The target is a DUF5678 domain-containing protein from Catenulispora.

Target sequence: MITEPLPPLLAAVEHELTRQREEFATRYGMDLDLVAVVDEEAGTVVIAGECLKSWGPRTVLEARISRAGLRSETHAPDMLIVVYPASDQDPA

Starting nanobody, numbered sequentially along the chain: QVQLVESGGGLVQAGGSLKVSCAASGRTSSLPIMAWFRQAPGKEREFVSGIFWDGYTYYADSVKGRFTISRDNTKNTVSLQMDSLKPEDTAVYYCAANSFSYDSSGRPTFKDYWGQGTQVTVSS

Computed backbone of the complex, before any changes:
Amino acid sequence: MITEPLPPLLAAVEHELTRQREEFATRYGMDLDLVAVVDEEAGTVVIAGECLKSWGPRTVLEARISRAGLRSETHAPDMLIVVYPASDQDPA
Amino acid sequence: QVQLVESGGGLVQAGGSLKVSCAASGRTSSLPIMAWFRQAPGKEREFVSGIFWDGYTYYADSVKGRFTISRDNTKNTVSLQMDSLKPEDTAVYYCAANSFSYDSSGRPTFKDYWGQGTQVTVSS
Repeated sequence: MITEPLPPLLAAVEHELTRQREEFATRYGMDLDLVAVVDEEAGTVVIAGECLKSWGPRTVLEARISRAGLRSETHAPDMLIVVYPASDQDPA
Repeated sequence: QVQLVESGGGLVQAGGSLKVSCAASGRTSSLPIMAWFRQAPGKEREFVSGIFWDGYTYYADSVKGRFTISRDNTKNTVSLQMDSLKPEDTAVYYCAANSFSYDSSGRPTFKDYWGQGTQVTVSS
């Protein structure tokens, strides 16, 4: 069975969070309080932060995750779940 | 502190094009992101497209390749060019802006601003 390795997924997410935090800080003077944690039971990475309650930071982060070749799902107003795509996410 | 006024909505035939615009006024110096959302009758409001003040753009999958967002920071306007319109695009289109400020404790806070909407109707 093919397993989805969590350490590379976490590393990819941390990379994108670092980029978003840097961009918001340097361009807009905003410190985004975003953290990523592994959910080993679900096999996912969870991003959490109060700024995700606002549509601006949330939609930007979702776009960054998608451009990195990953998929995000809404979990709660201040959270996003990140998964490896089924790359051919087939259900049309 | 920020007021958004949409214009340009109307009735258009399927396959046609329409441009909606949004003028921002008030304290507009700190609007890092502006966007368009839409809401069809009986549906939840959904994201359509967003744009950073430096020109980076992003789109919902359902409108990629058909819609183009643009922004003019000297006029404080954002526009959405909608091509190849379908009846499913019928909705009230809302301009949105996101601003930030620091509270008295020095913590960054986000504020969401919304316009009143402009109706776009695509007839078959």

The structures and binding effects below, however plausible, are computed predictions and not measurements.

Three mutations are made to the binder: F52L/N98T/P108L. The predicted outcome for binding is essentially no change. In CDR2, L52 trades the target's V60 for Y28. In CDR3, T98 loses the asparagine's hydrogen bond to target S54 and only grazes that region, while L108 reaches target M30 and L32, where proline had no steady contact. Gains and losses may cancel, and the starting design remains the incumbent.

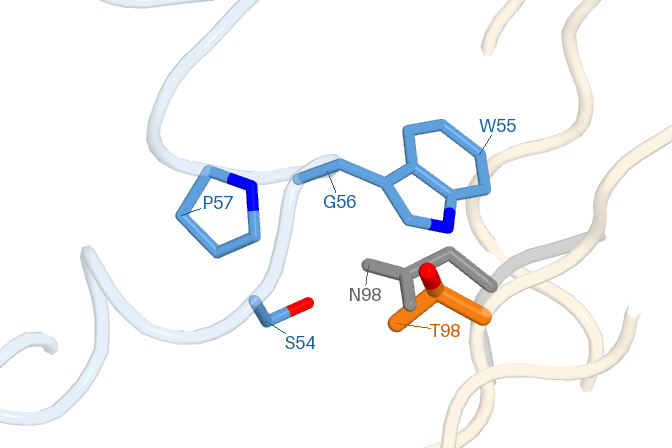
N98T beside target S54, W55, G56 and P57, with the old side chain gray, the new one orange and target residues blue. The close-ups each come from a single predicted structure, whose polar contacts are dashed; some don't hold up in repeat predictions, and the text doesn't count them.

With F100G, predicted binding suffers badly. The CDR3 phenylalanine lies against the target's Y28 and M30, and the glycine mutant yields no reliable model of the complex. Glycine probably both removes a hydrophobic contact and loosens the loop.

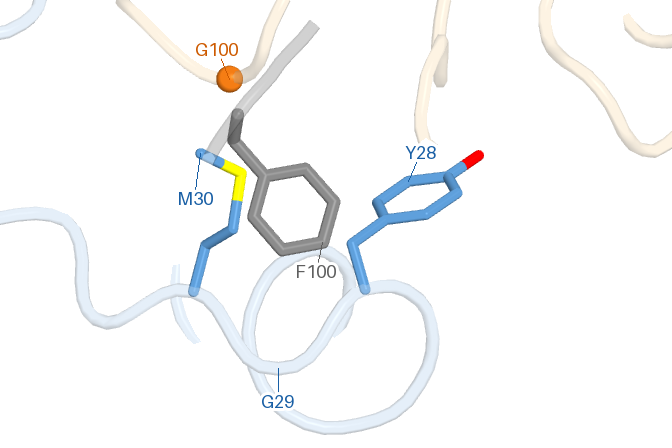
F100G, laid onto the earlier design's pose, near target Y28, G29 and M30.

The Y56H/N98S/T109L mutant is predicted to bind less tightly than the incumbent. In CDR2, H56 gives up the tyrosine's packing on target R67, and neighboring Y58 loses its hold on target T59. S98 still hydrogen-bonds to target S54, and position 109 makes no lasting contact either way, so the CDR2 losses are the likelier cause.

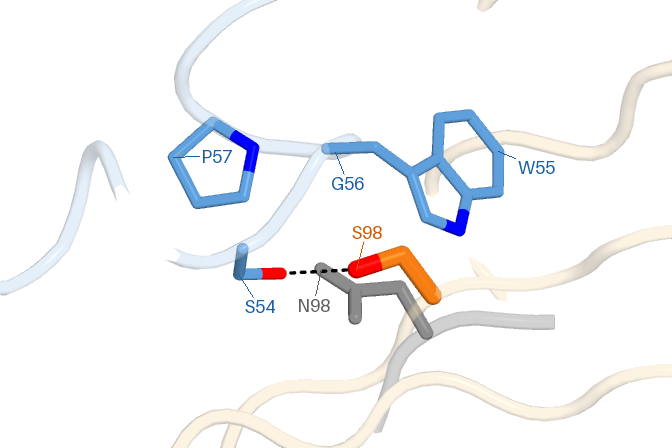
N98S beside target S54, W55, G56 and P57.

Introduced into the binder, F52L/N98E leaves predicted affinity about where it was. L52 keeps the contact with target V60. E98 exchanges the hydrogen bond to target S54 for one to the backbone of G56, while the binder's D112 lets go of target S54 and W55. This looks like an even trade, and the incumbent stays.

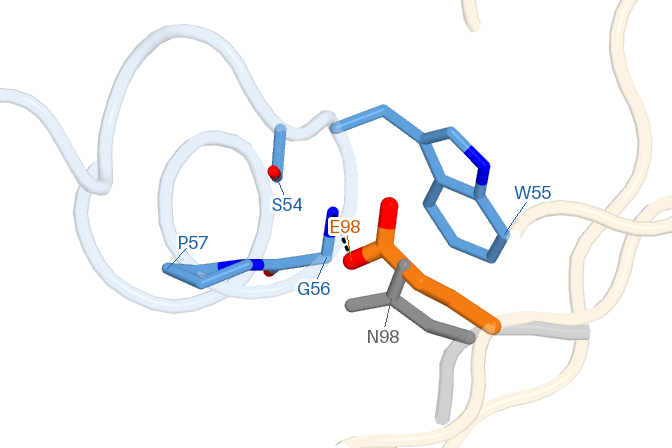
N98E beside target S54, W55, G56 and P57.

In the I33G mutant, modelled recognition of the target is poorer than in the incumbent. The CDR1 isoleucine rests on target W55 and G56, whereas glycine hardly reaches W55. The binder's framework W114 also loses W55, suggesting that I33 helps seat this large ring in a hydrophobic cradle.

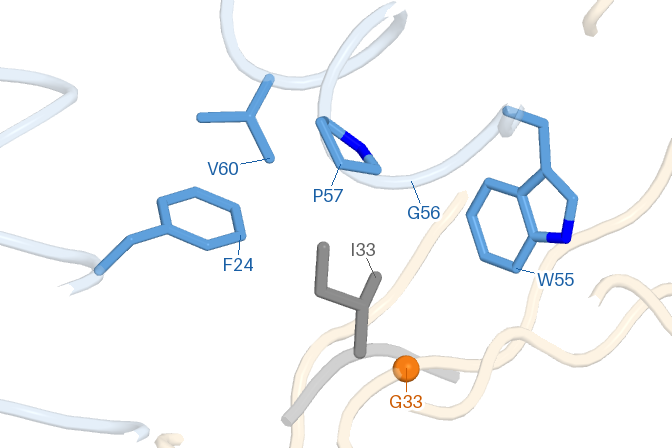
I33G near target F24, W55, G56, P57 and V60.

Introduce Y56Q/D112N and what you get is a predicted decline in binding. In the incumbent, Y56 leans on target R67, and CDR3's D112 hydrogen-bonds to target S54 and touches W55. The mutant cannot be placed confidently on the target, so the missing ring and the missing charge cannot be judged separately.

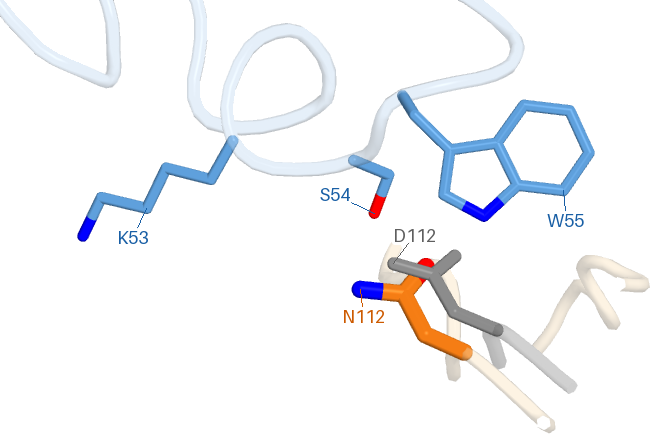
D112N near target K53, S54 and W55.

The next change is Y56R/F110I/D112L, and the computed outcome is a steep decline. No dependable complex emerges. Arginine at 56 would face the like-charged target R67, and leucine at 112 cannot make a side-chain hydrogen bond to target S54. Isoleucine also replaces a CDR3 ring that spans target M30, L32, C51, S54 and P57. Any of these could contribute.

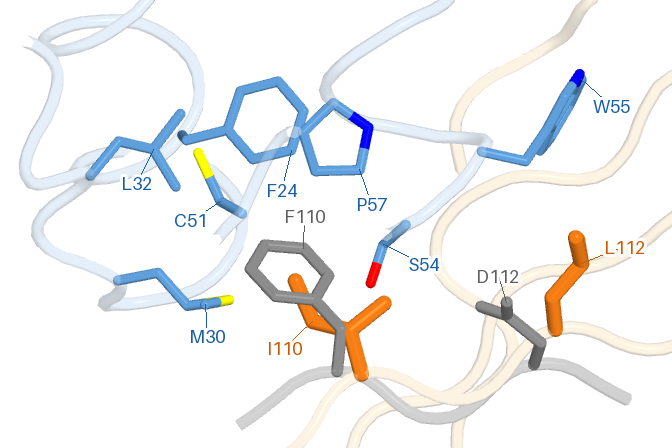
F110I/D112L near target F24, M30, L32, C51, S54, W55 and P57.

As for F100L/F110R, binding is predicted to suffer. Both original phenylalanines cover the target's M30, and without them the binding geometry is uncertain. Putting a charged arginine against this largely nonpolar patch is plausibly costly, though the smaller side chain at 100 may share the blame.

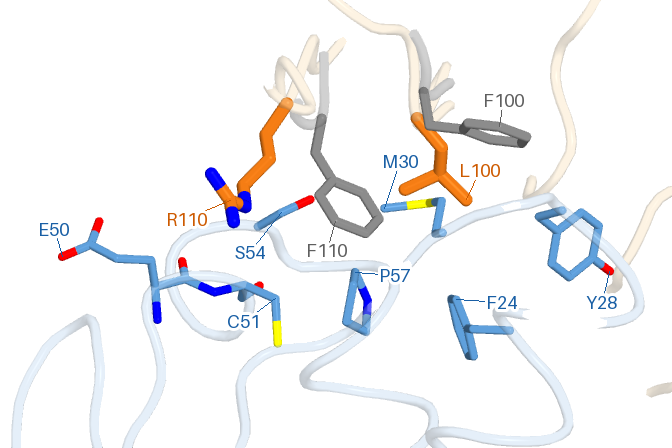
F100L/F110R near target F24, Y28, M30, E50, C51, S54 and P57.

The P32F/W53I/F110L mutant is expected to bind more tightly than the incumbent. In CDR1, P32 touched target Y28, while F32 lies against F24 and M30. In CDR2, I53 gives up the tryptophan's packing and hydrogen bond with target Y28. L110 keeps the phenylalanine's partners except target L32. The new aromatic contact at 32 is an appealing explanation, but it is not tested alone. This mutant becomes the incumbent.

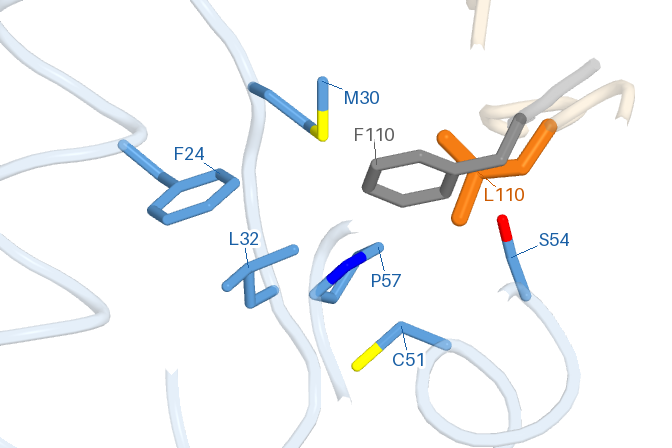
F110L near target F24, M30, L32, C51, S54 and P57.

Introduced into this new incumbent, F52L/N98E gives an improved predicted affinity. L52 retains target Y28 and V60 but releases F24. E98 drops the hydrogen bond to target S54 and bonds to the backbone of both W55 and G56, where N98 bonded only to that of G56. A carboxylate suits the exposed backbone NH groups at the start of a helix, which may explain the gain. The same pair was predicted to be neutral earlier, so context matters. Both mutations are carried forward.

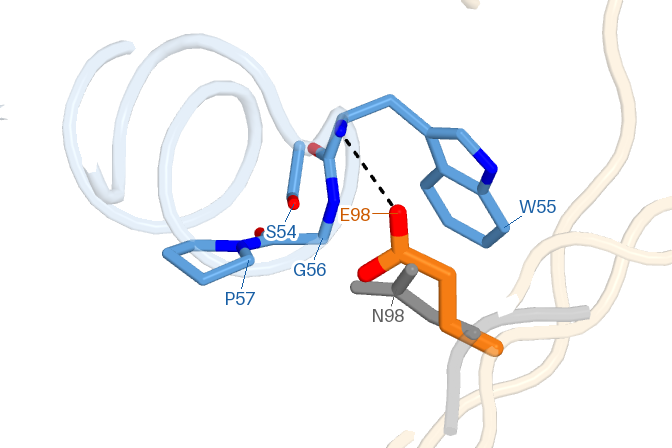
N98E against target S54, W55, G56 and P57.

In the L52W/Y58T/A97M mutant, predicted recognition is far poorer than in the incumbent. W52 adds contact with target F24, but T58 abandons the tyrosine's hydrogen bond to target T59 and its packing on T59, V60 and A63. CDR3 position 97 only brushes target W55, before and after. Losing Y58 probably hurts, and the bulky W52 may displace its neighbors, since the binder's I53 and D54 lose interactions with target Y28.

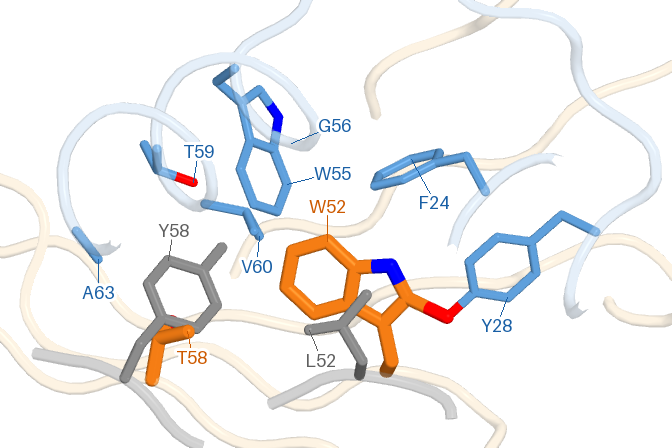
L52W/Y58T near target F24, Y28, W55, G56, T59, V60 and A63.

Introduce F32P/L52I/D54K and you get a large drop in predicted binding, with no trustworthy pose. The binder's D54 forms a salt bridge with target R27 and a hydrogen bond with Y28, so lysine would turn attraction into repulsion. Yet the mutant also removes the F32 ring from target M30 and alters the leucine resting on target Y28 and V60, so charge is only one suspect.

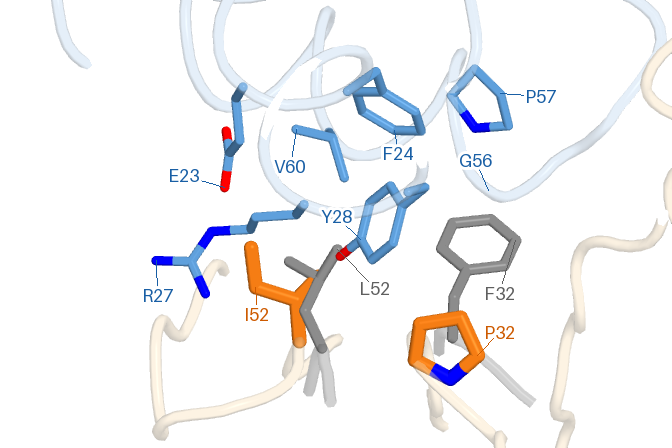
F32P/L52I near target E23, F24, R27, Y28, G56, P57 and V60.

The binder next receives L52F/E98D/F100Y. The modelled outcome is a sharp decline. F52 regains target F24, and Y100 shifts from target G29 and M30 to M30 and L32. The shorter D98 hydrogen-bonds to target S54 and the G56 backbone but misses the W55 backbone. The binder's Y56, Y102 and L110 also lose interactions. Glutamate's reach may matter, although the disturbance is too widespread to pin on one mutation.

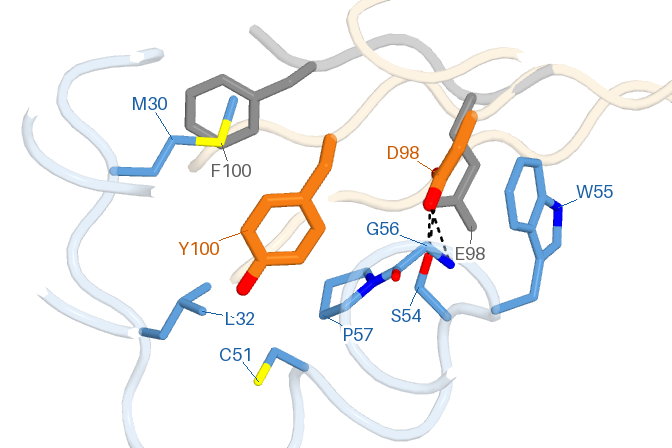
E98D/F100Y near target M30, L32, C51, S54, W55, G56 and P57.

With Y56I/Y58F, computed binding suffers severely. In the incumbent, Y56 hydrogen-bonds to target R67, which I56 does not steadily touch. F58 preserves the packing on target T59, V60 and A63 but lacks the hydroxyl that bonds to T59. Together, the mutations suggest that hydrophobic bulk alone is not enough along this helix.

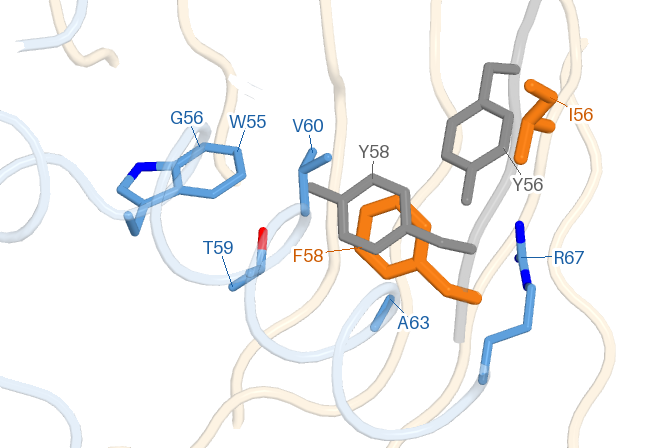
Y56I/Y58F near target W55, G56, T59, V60, A63 and R67.

The A96V mutant is expected to bind far less tightly than the incumbent. At the base of CDR3, alanine and valine both touch target W55. With valine, however, the binder's E98 loses its bond to the W55 backbone and I33 loses target G56. The two extra methyl groups seem to crowd the tryptophan and unsettle the surrounding fit.

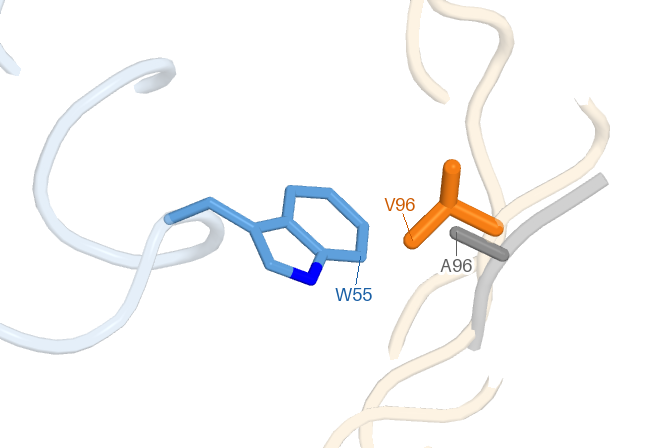
A96V beside target W55.

Introduced alone, P108L gives an affinity that is predicted to improve. Proline has no stable target contact, whereas leucine settles on target M30, and the binder's Y102 gains a hydrogen bond to the backbone of target D31. Both contacts also appeared in the first mutant, where the accompanying mutations may have masked a benefit. Leucine presumably extends the nonpolar cover over the methionine, and it is kept.

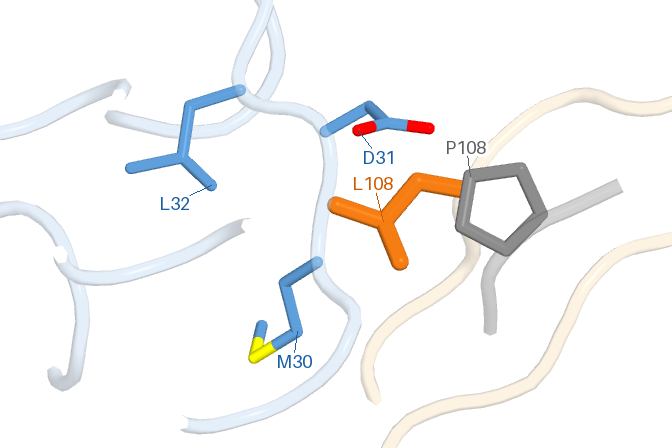
P108L near target M30, D31 and L32.

The best design overall carries P32F/F52L/W53I/N98E/P108L/F110L. It is predicted to bind far better than the starting nanobody, with a confidently modelled interface.

Final sequence: QVQLVESGGGLVQAGGSLKVSCAASGRTSSLFIMAWFRQAPGKEREFVSGILIDGYTYYADSVKGRFTISRDNTKNTVSLQMDSLKPEDTAVYYCAAESFSYDSSGRLTLKDYWGQGTQVTVSS

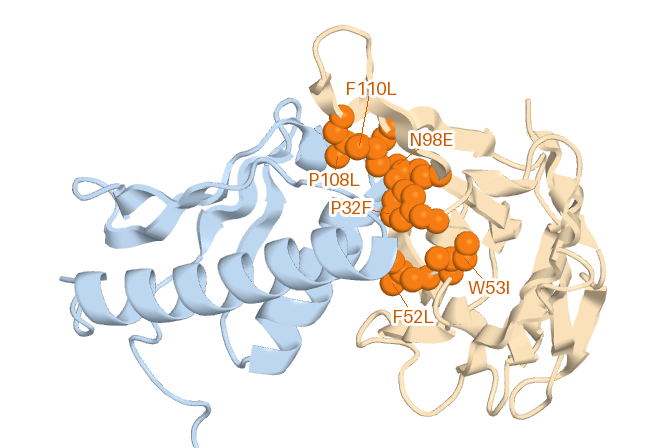
The whole final complex, with the target pale blue, the binder pale orange and side chains that differ from the start as orange spheres.

The predictions favor a binder that encloses two hydrophobic features of the target. W55 wants a snug cradle, formed by binder I33, A35, F37, A96 and W114, with bulk at 33 and a small side chain at 96. M30 and its surroundings want nonpolar cover from the binder's F32, F100, L108 and L110.

Around these, the models favor well-placed polar groups on the binder: glutamate at 98 for the backbone of target W55 and G56, aspartate at 54 for target R27 and Y28, and tyrosines at 56 and 58 for target R67 and T59. Leucine at 52 fits beside target Y28 in the final design. These preferences are less certain, because they come from combined mutations.

The clearest things to avoid are glycine at binder positions 33 or 100 and valine at 96. More tentatively, the predictions discourage positive charge at 54, 56 or 110, and replacing either CDR2 tyrosine.